Student: The target is a protein containing an RNA polymerase sigma factor 70 region 4 type 2 domain, from Mycobacteriaceae.

Target sequence: MSAFDDAALRYEAALRRLPDAHSLALRLRGAGVADEVICQYLQIEPEGLDSVLELARQKLDAELQKFPKP

Starting binder: MKSSKSSSSSKSSRRRRRREQKKIARKMIKIFNKEFEKIEKAYESLDPDDEEAYEEAIKEYREYLAKTEKLLKLIVKYEESGNYEELLEELD

The two are predicted to dock like this:
């Protein structure tokens, strides 16, 4: 398997351990969805988006650290 | 001549858009959760010495990733046109 496939699988597994709203926010941002539209899908005010994304990213990093490195 | 701001994005149109986006978000989350559950079970019972089973599980993960990417890209495509009905059909 390629190194890309392995990294992608770990990333997805970590995303799945987050609350649905946080994982959706990261997925939408990664897909290139505009911030205004992300807020609409999450049903949050624009002022809260940066905080939601930062929290989601912190949780994602914590989950990624739980995977063993070879 | 007439300077106009289109009011096609009125209050009722905005409320309808929010309802449709809520439906789309719920459907996407449901699809991701259902598909991931299959992957999780496959990996949970995986025999590390069974290389064929391992390759099959990786293939299923790759297909899941492609599906999630495709679904997210549909949002980008249809948000430009506002064609939420067609997007919802793609999710079915």
């Amino acid at each position: 398997m390629s190194a890309f496939d392995d990294a992608a699988l770990r990333y997805e597994a970590a995303l799945r351990r987050l609350p649905d709203a946080h994982s959706l926010a990261l997925r939408l941002r990664g897909a290139g969805v505009a911030d205004e539209v992300i807020c609409q899908y999450l049903q949050i005010e624009p002022e809260g988006l940066d905080s939601v994304l930062e929290l989601a990213r912190q949780k994602l990093d914590a989950e990624l650290q739980k995977f063993p490195k070879p | 001549m007439k300077s106009s701001k289109s009011s096609s994005s009125s209050k009722s149109s905005r409320r309808r858009r929010r309802r449709e986006q809520k439906k789309i978000a719920r459907k996407m989350i449901k699809i991701f959760n259902k598909e991931f559950e299959k992957i999780e079970k496959a990996y949970e019972s995986l025999d590390p010495d069974d290389e064929e089973a391992y390759e099959e599980a990786i293939k299923e993960y790759r297909e899941y990733l492609a599906k999630t990417e495709k679904l997210l890209k549909l949002i980008v495509k249809y948000e430009e046109s506002g064609n939420y009905e067609e997007l919802l059909e793609e999710l079915d």

All structures and outcomes here are computed predictions, not measurements.

In the first round, do binder threonine 68 to leucine and leucine 87 to glycine give the target a stronger predicted partner?

Tutor: No, a far weaker one. Thr68, in the binder's second helix, has no lasting target contact, and Leu87, in the third, only grazes target Tyr41. The variant cannot be placed on the target with confidence. Leucine may crowd the interface, or glycine may loosen its helix, but the two effects cannot be separated.

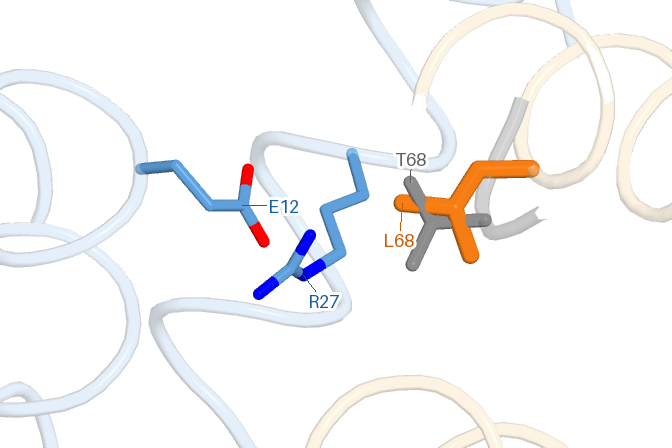
Binder threonine 68 to leucine near target Glu12 and Arg27, with the old side chain gray, the new one orange and target residues blue. The close-ups each come from a single predicted structure, whose polar contacts are dashed; the text follows the consensus of the predictions, so the two can differ.

Student: Say whether isoleucine 58 to alanine with threonine 68 to serine raises predicted binding.

Tutor: It doesn't; binding is about flat. In the second helix, Ile58 rests against target Met1, whereas alanine just brushes target Asp5. Serine, like threonine, makes no regular contact. The contact with the target's terminal loop seems dispensable.

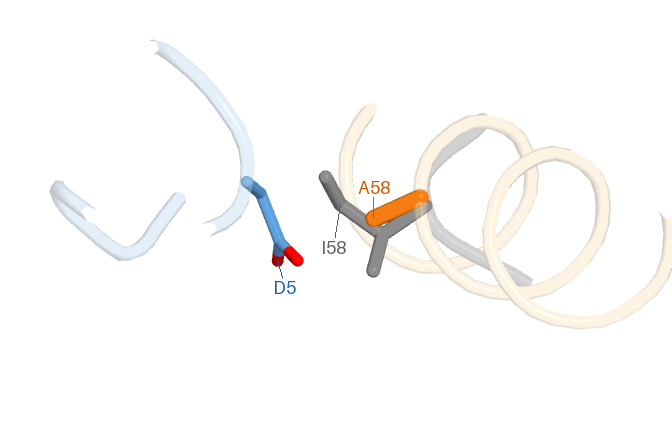
Binder isoleucine 58 to alanine near target Asp5, with the old binder laid onto the new pose.

Student: What do tyrosine 61 to leucine and tyrosine 78 to alanine do to the modelled strength of the complex?

Tutor: They strengthen it greatly, and this becomes the baseline. Both sit in the second helix. Tyr61 lies against target Leu9, while leucine reaches both Leu9 and Asp5; position 78 has no consistent contact before or after. Binder Glu37 gains a salt bridge to target Arg16, and binder Ile75 meets target Leu28, though binder Asn33 and Val76 lose target Arg16 and Val33, respectively. Shedding bulk may let the helices seat better, but neither substitution can take the credit alone.

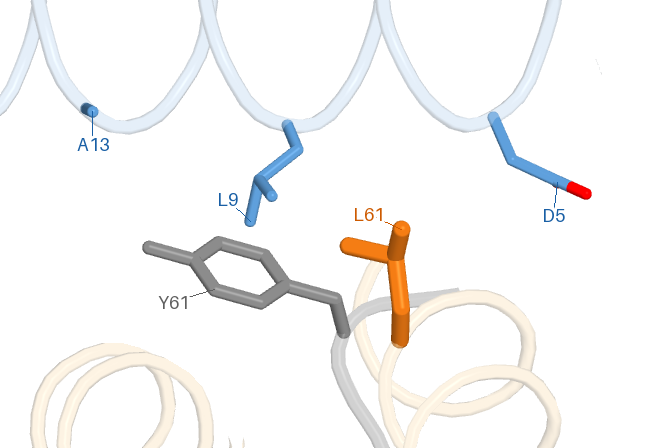
Binder tyrosine 61 to leucine beside target Asp5, Leu9 and Ala13.

Student: Can I order lysine 22 to arginine with phenylalanine 36 to arginine without worrying about losing binding?

Tutor: No, predicted binding drops sharply. Both are in the first helix, where either residue at 22 touches target Gln43. Phe36 covers target Leu9, Glu12, Ala13 and Arg16, but arginine keeps only Arg16, hydrogen-bonding to its backbone. Binder Glu37 also loses its salt bridge. The likely cause is trading a broad nonpolar ring for a positive charge beside another one.

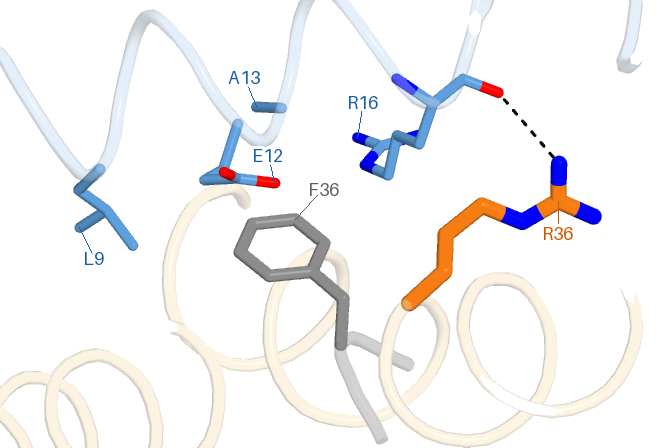
Binder phenylalanine 36 to arginine among target Leu9, Glu12, Ala13 and Arg16.

Student: Is the target expected to be bound less tightly after arginine 17 to leucine and asparagine 33 to valine?

Tutor: No, about equally tightly. In the first helix, binder Arg17 only skims target Val37 and Gln40, and leucine has no settled contact. Valine gives up Asn33's hydrogen bond to target Asp20 and grazes target Arg16. That bond may add little over bonding to water.

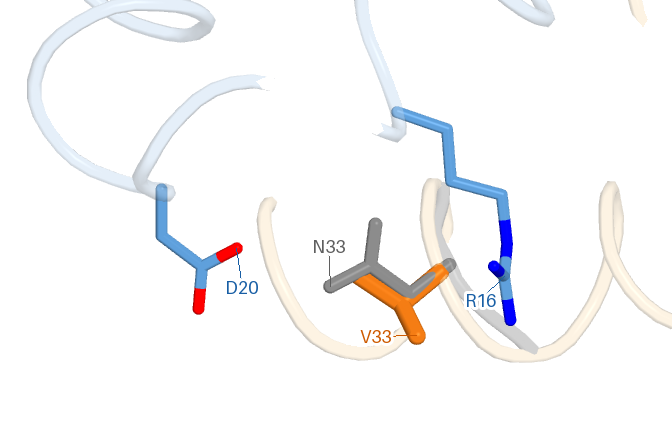
Binder asparagine 33 to valine near target Arg16 and Asp20.

Student: Could you check whether phenylalanine 32 to leucine with tyrosine 84 to glutamate makes a stronger predicted partner than the baseline?

Tutor: No, a much weaker one. Leucine keeps the first helix's contact with target Arg27, and glutamate in the third helix grazes target Tyr41 as tyrosine does. Binder Glu79 loses its hold on Tyr41, although nonpolar contacts appear elsewhere. The contacts don't fully explain the drop. Phenylalanine's flat ring may suit arginine better, or Tyr84 may support the fold.

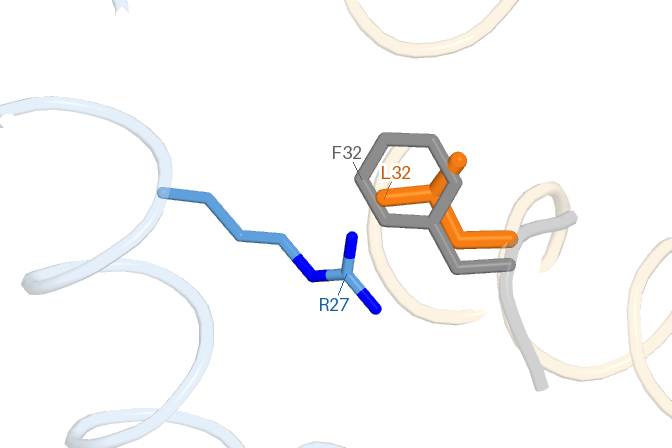
Binder phenylalanine 32 to leucine beside target Arg27.

Student: Say whether arginine 62 to phenylalanine with leucine 65 to alanine raises computed binding.

Tutor: It doesn't; it lowers it a great deal. Binder Arg62 forms a salt bridge with target Asp5, and Leu65 nestles against target Ala8 and Glu12. Neither replacement holds a contact. Phenylalanine cannot pair with a charge, and alanine is probably too short, so the second helix loses neighboring supports together.

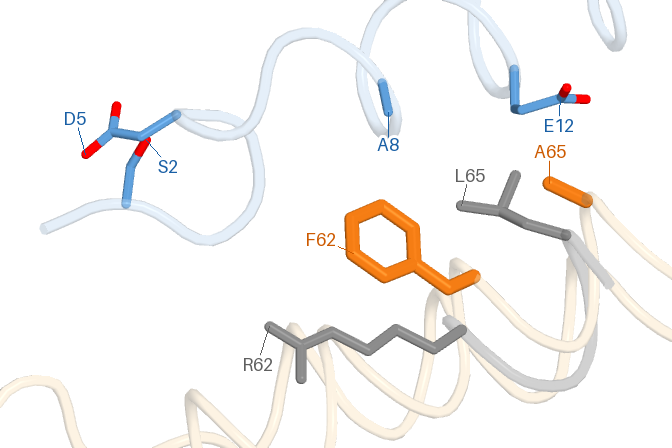
Binder arginine 62 to phenylalanine and leucine 65 to alanine near target Ser2, Asp5, Ala8 and Glu12.

Student: How do isoleucine 29 to methionine and glutamate 37 to aspartate affect the complex's predicted strength?

Tutor: They strengthen it, and both join the baseline. In the first helix, methionine keeps Ile29's contact with target Asp20 and extends to target Leu24. Aspartate preserves the salt bridge to target Arg16, which now also touches binder Asn33 but parts from binder Glu40. Methionine's flexible nonpolar reach is a plausible reason, though the shorter acid could contribute too.

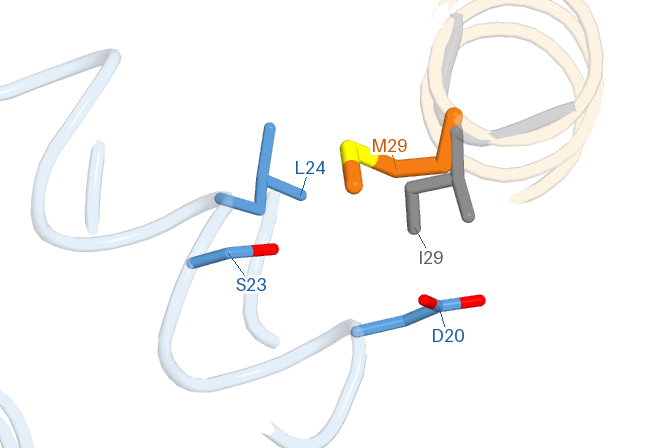
Binder isoleucine 29 to methionine near target Asp20, Ser23 and Leu24.

Student: Can I safely order arginine 62 to lysine with leucine 72 to isoleucine?

Tutor: No, binding is predicted to drop. Lysine keeps the charge but hardly reaches target Asp5, so the salt bridge goes, and binder Ile58 and Leu61 lose contacts nearby. Farther along the second helix, isoleucine keeps Leu72's contact with target Arg27 and adds Leu28. I suspect the lysine, which lacks arginine's longer, forked tip.

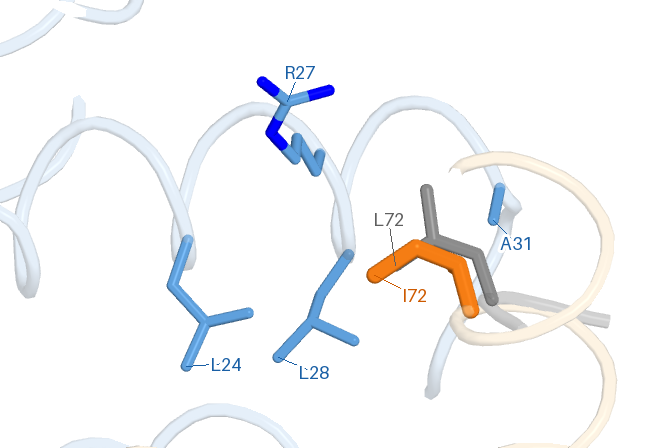
Binder leucine 72 to isoleucine among target Leu24, Arg27, Leu28 and Ala31.

Student: Will the modelled grip loosen after glutamine 21 to arginine and glutamate 79 to histidine?

Tutor: No, it stays about as tight. In the first helix, arginine touches target Gln40 and Tyr41 but lacks Gln21's hydrogen bond to Gln40. In the second, histidine keeps target Val37 but gives up Glu79's contact and hydrogen bond with Tyr41. Neither bond appears essential here.

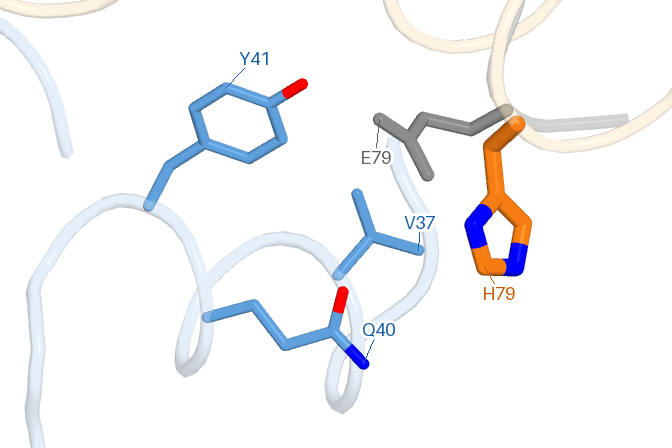
Binder glutamate 79 to histidine near target Val37, Gln40 and Tyr41.

Student: Would arginine 17 to lysine with tyrosine 54 to methionine give the target a stronger predicted partner?

Tutor: No, an equivalent one. Binder Arg17 has no persistent contact in this baseline, and lysine merely brushes target Gln40. In the second helix, methionine leans on target Met1 just as Tyr54 does, so that contact seems not to need a ring.

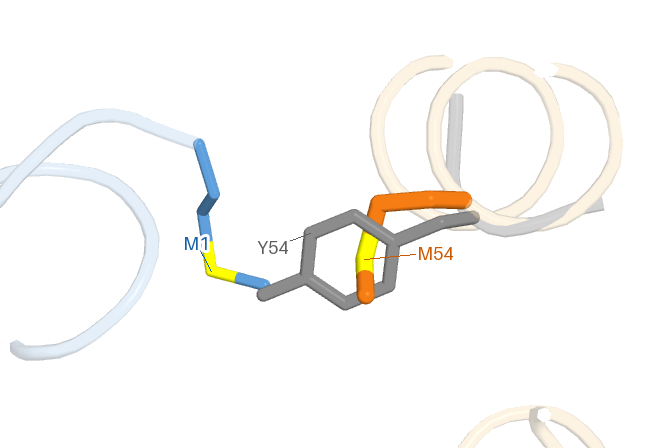
Binder tyrosine 54 to methionine beside target Met1.

Student: Say whether glutamate 40 to methionine with isoleucine 58 to serine raises modelled binding.

Tutor: It doesn't; binding stays about level. In the first helix, methionine swaps Glu40's salt bridge with target Arg17 for nonpolar contact with target Leu9. Serine leaves target Met1 and hydrogen-bonds to Asp5, while binder Arg62 picks up target Ser2 and Phe4. The gains and losses may cancel, or all be minor.

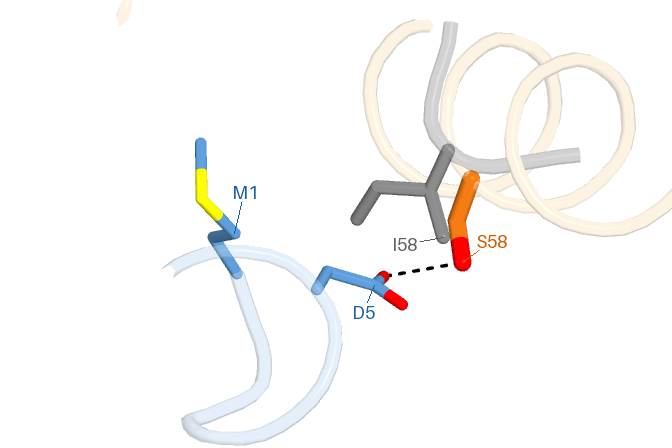
Binder isoleucine 58 to serine near target Met1 and Asp5.

Student: What do glutamine 21 to arginine and isoleucine 58 to serine together do to predicted strength?

Tutor: Nothing notable. Arginine again lies against target Gln40 and Tyr41 without the hydrogen bond, and serine again trades target Met1 for Asp5. Binder Arg62 gains target Ser2 and Phe4, and binder Leu65 also meets Phe4. Extra contacts at this end apparently need not mean a better design.

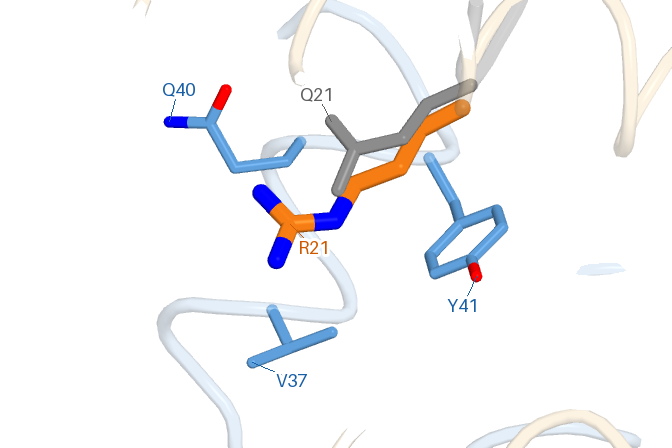
Binder glutamine 21 to arginine near target Val37, Gln40 and Tyr41.

Student: Can I order leucine 72 to isoleucine with isoleucine 75 to methionine without losing binding?

Tutor: Yes, predicted binding holds steady. Ile72 again adds target Leu28 to Arg27. One helical turn along, methionine keeps Ile75's contacts with target Leu28 and Tyr41 and adds Val33, while binder Glu79 loses target Val37. This greasy patch seems to accept different nonpolar shapes, which also points to Lys62 as the earlier problem.

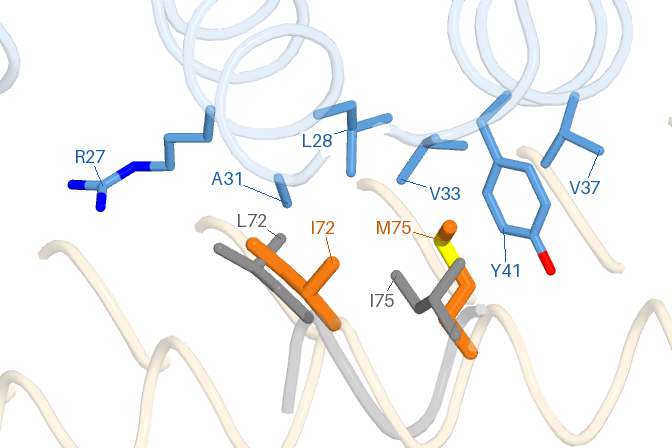
Binder isoleucine 75 to methionine and leucine 72 to isoleucine among target Arg27, Leu28, Ala31, Val33, Val37 and Tyr41.

Student: Is the target predicted to be held less tightly after isoleucine 58 to alanine and leucine 65 to alanine?

Tutor: Yes, less tightly. Ala58 only grazes target Met1 and Asp5, and Ala65 loses leucine's contact with target Glu12. A new hydrogen bond from binder Lys73 to the backbone of target Ala31 doesn't make up for it. Since Ala58 is tolerated on the starting design, the missing bulk at 65 is the likelier cause.

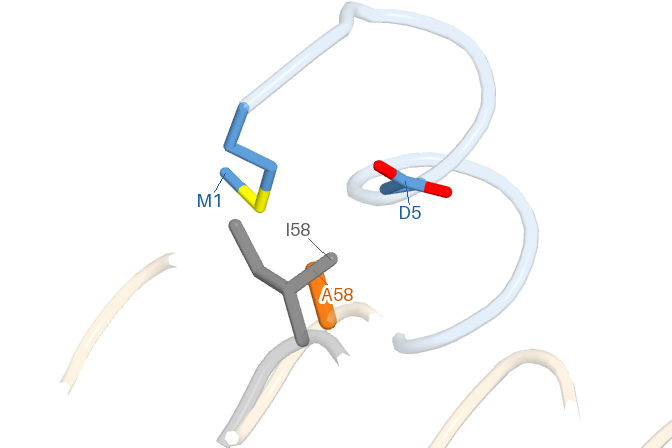
Binder isoleucine 58 to alanine near target Met1 and Asp5.

Student: Do isoleucine 58 to valine and tyrosine 64 to phenylalanine make a stronger predicted partner than the baseline?

Tutor: No, a comparable one. Valine still touches target Met1. In the second helix, phenylalanine keeps the ring against target Glu12 but lacks the hydroxyl that bonds to target Glu12 and Arg27, suggesting those bonds add little.

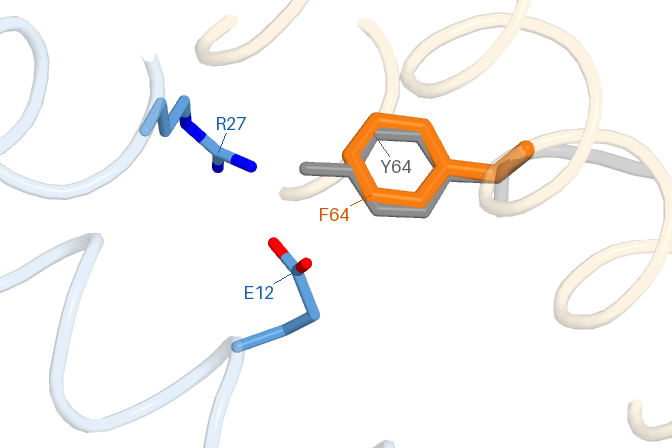
Binder tyrosine 64 to phenylalanine near target Glu12 and Arg27.

Student: Which design is best overall?

Tutor: The one carrying tyrosine 61 to leucine, tyrosine 78 to alanine, isoleucine 29 to methionine and glutamate 37 to aspartate. It is predicted to bind far better than the start, with a confidently modelled interface.

Final binder: MKSSKSSSSSKSSRRRRRREQKKIARKMMKIFNKEFDKIEKAYESLDPDDEEAYEEAIKELREYLAKTEKLLKLIVKAEESGNYEELLEELD

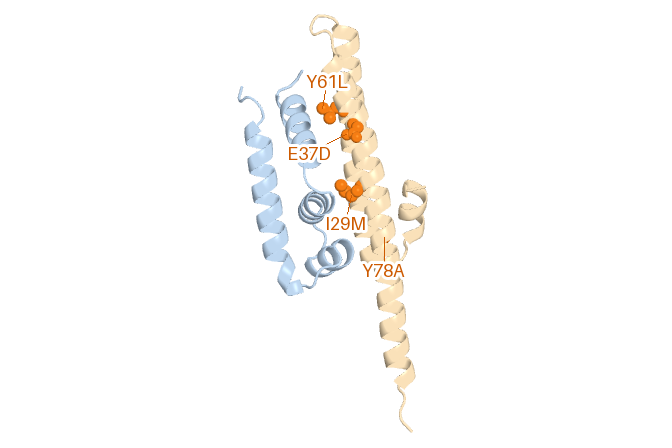
The whole final complex, with the target pale blue, the binder pale orange and side chains that differ from the start as orange spheres.

Student: What does this target want from a binder?

Tutor: The predictions favor nonpolar side chains along the binder's first two helices, backed by matched charges, though paired substitutions leave each position's role an inference. Phe36 covers the target from Leu9 to Arg16, Phe32 meets target Arg27, and Met29 reaches target Leu24. Leu61 fits against target Leu9, with a small residue at binder 78, and Leu65 supplies bulk beside target Glu12. Binder positions 72 and 75 suit nonpolar residues facing target Arg27, Leu28 and Tyr41. For charges, the predictions favor binder Arg62 opposite target Asp5 and an acid at 37 opposite target Arg16.

Binder positions 17, 21, 33, 40, 54, 58, 64 and 79 tolerate the replacements tried. The predictions argue against arginine at 36, alanine at 65 and replacing Arg62, even with lysine. They also disfavor pairing Leu32 with Glu84, or Leu68 with Gly87.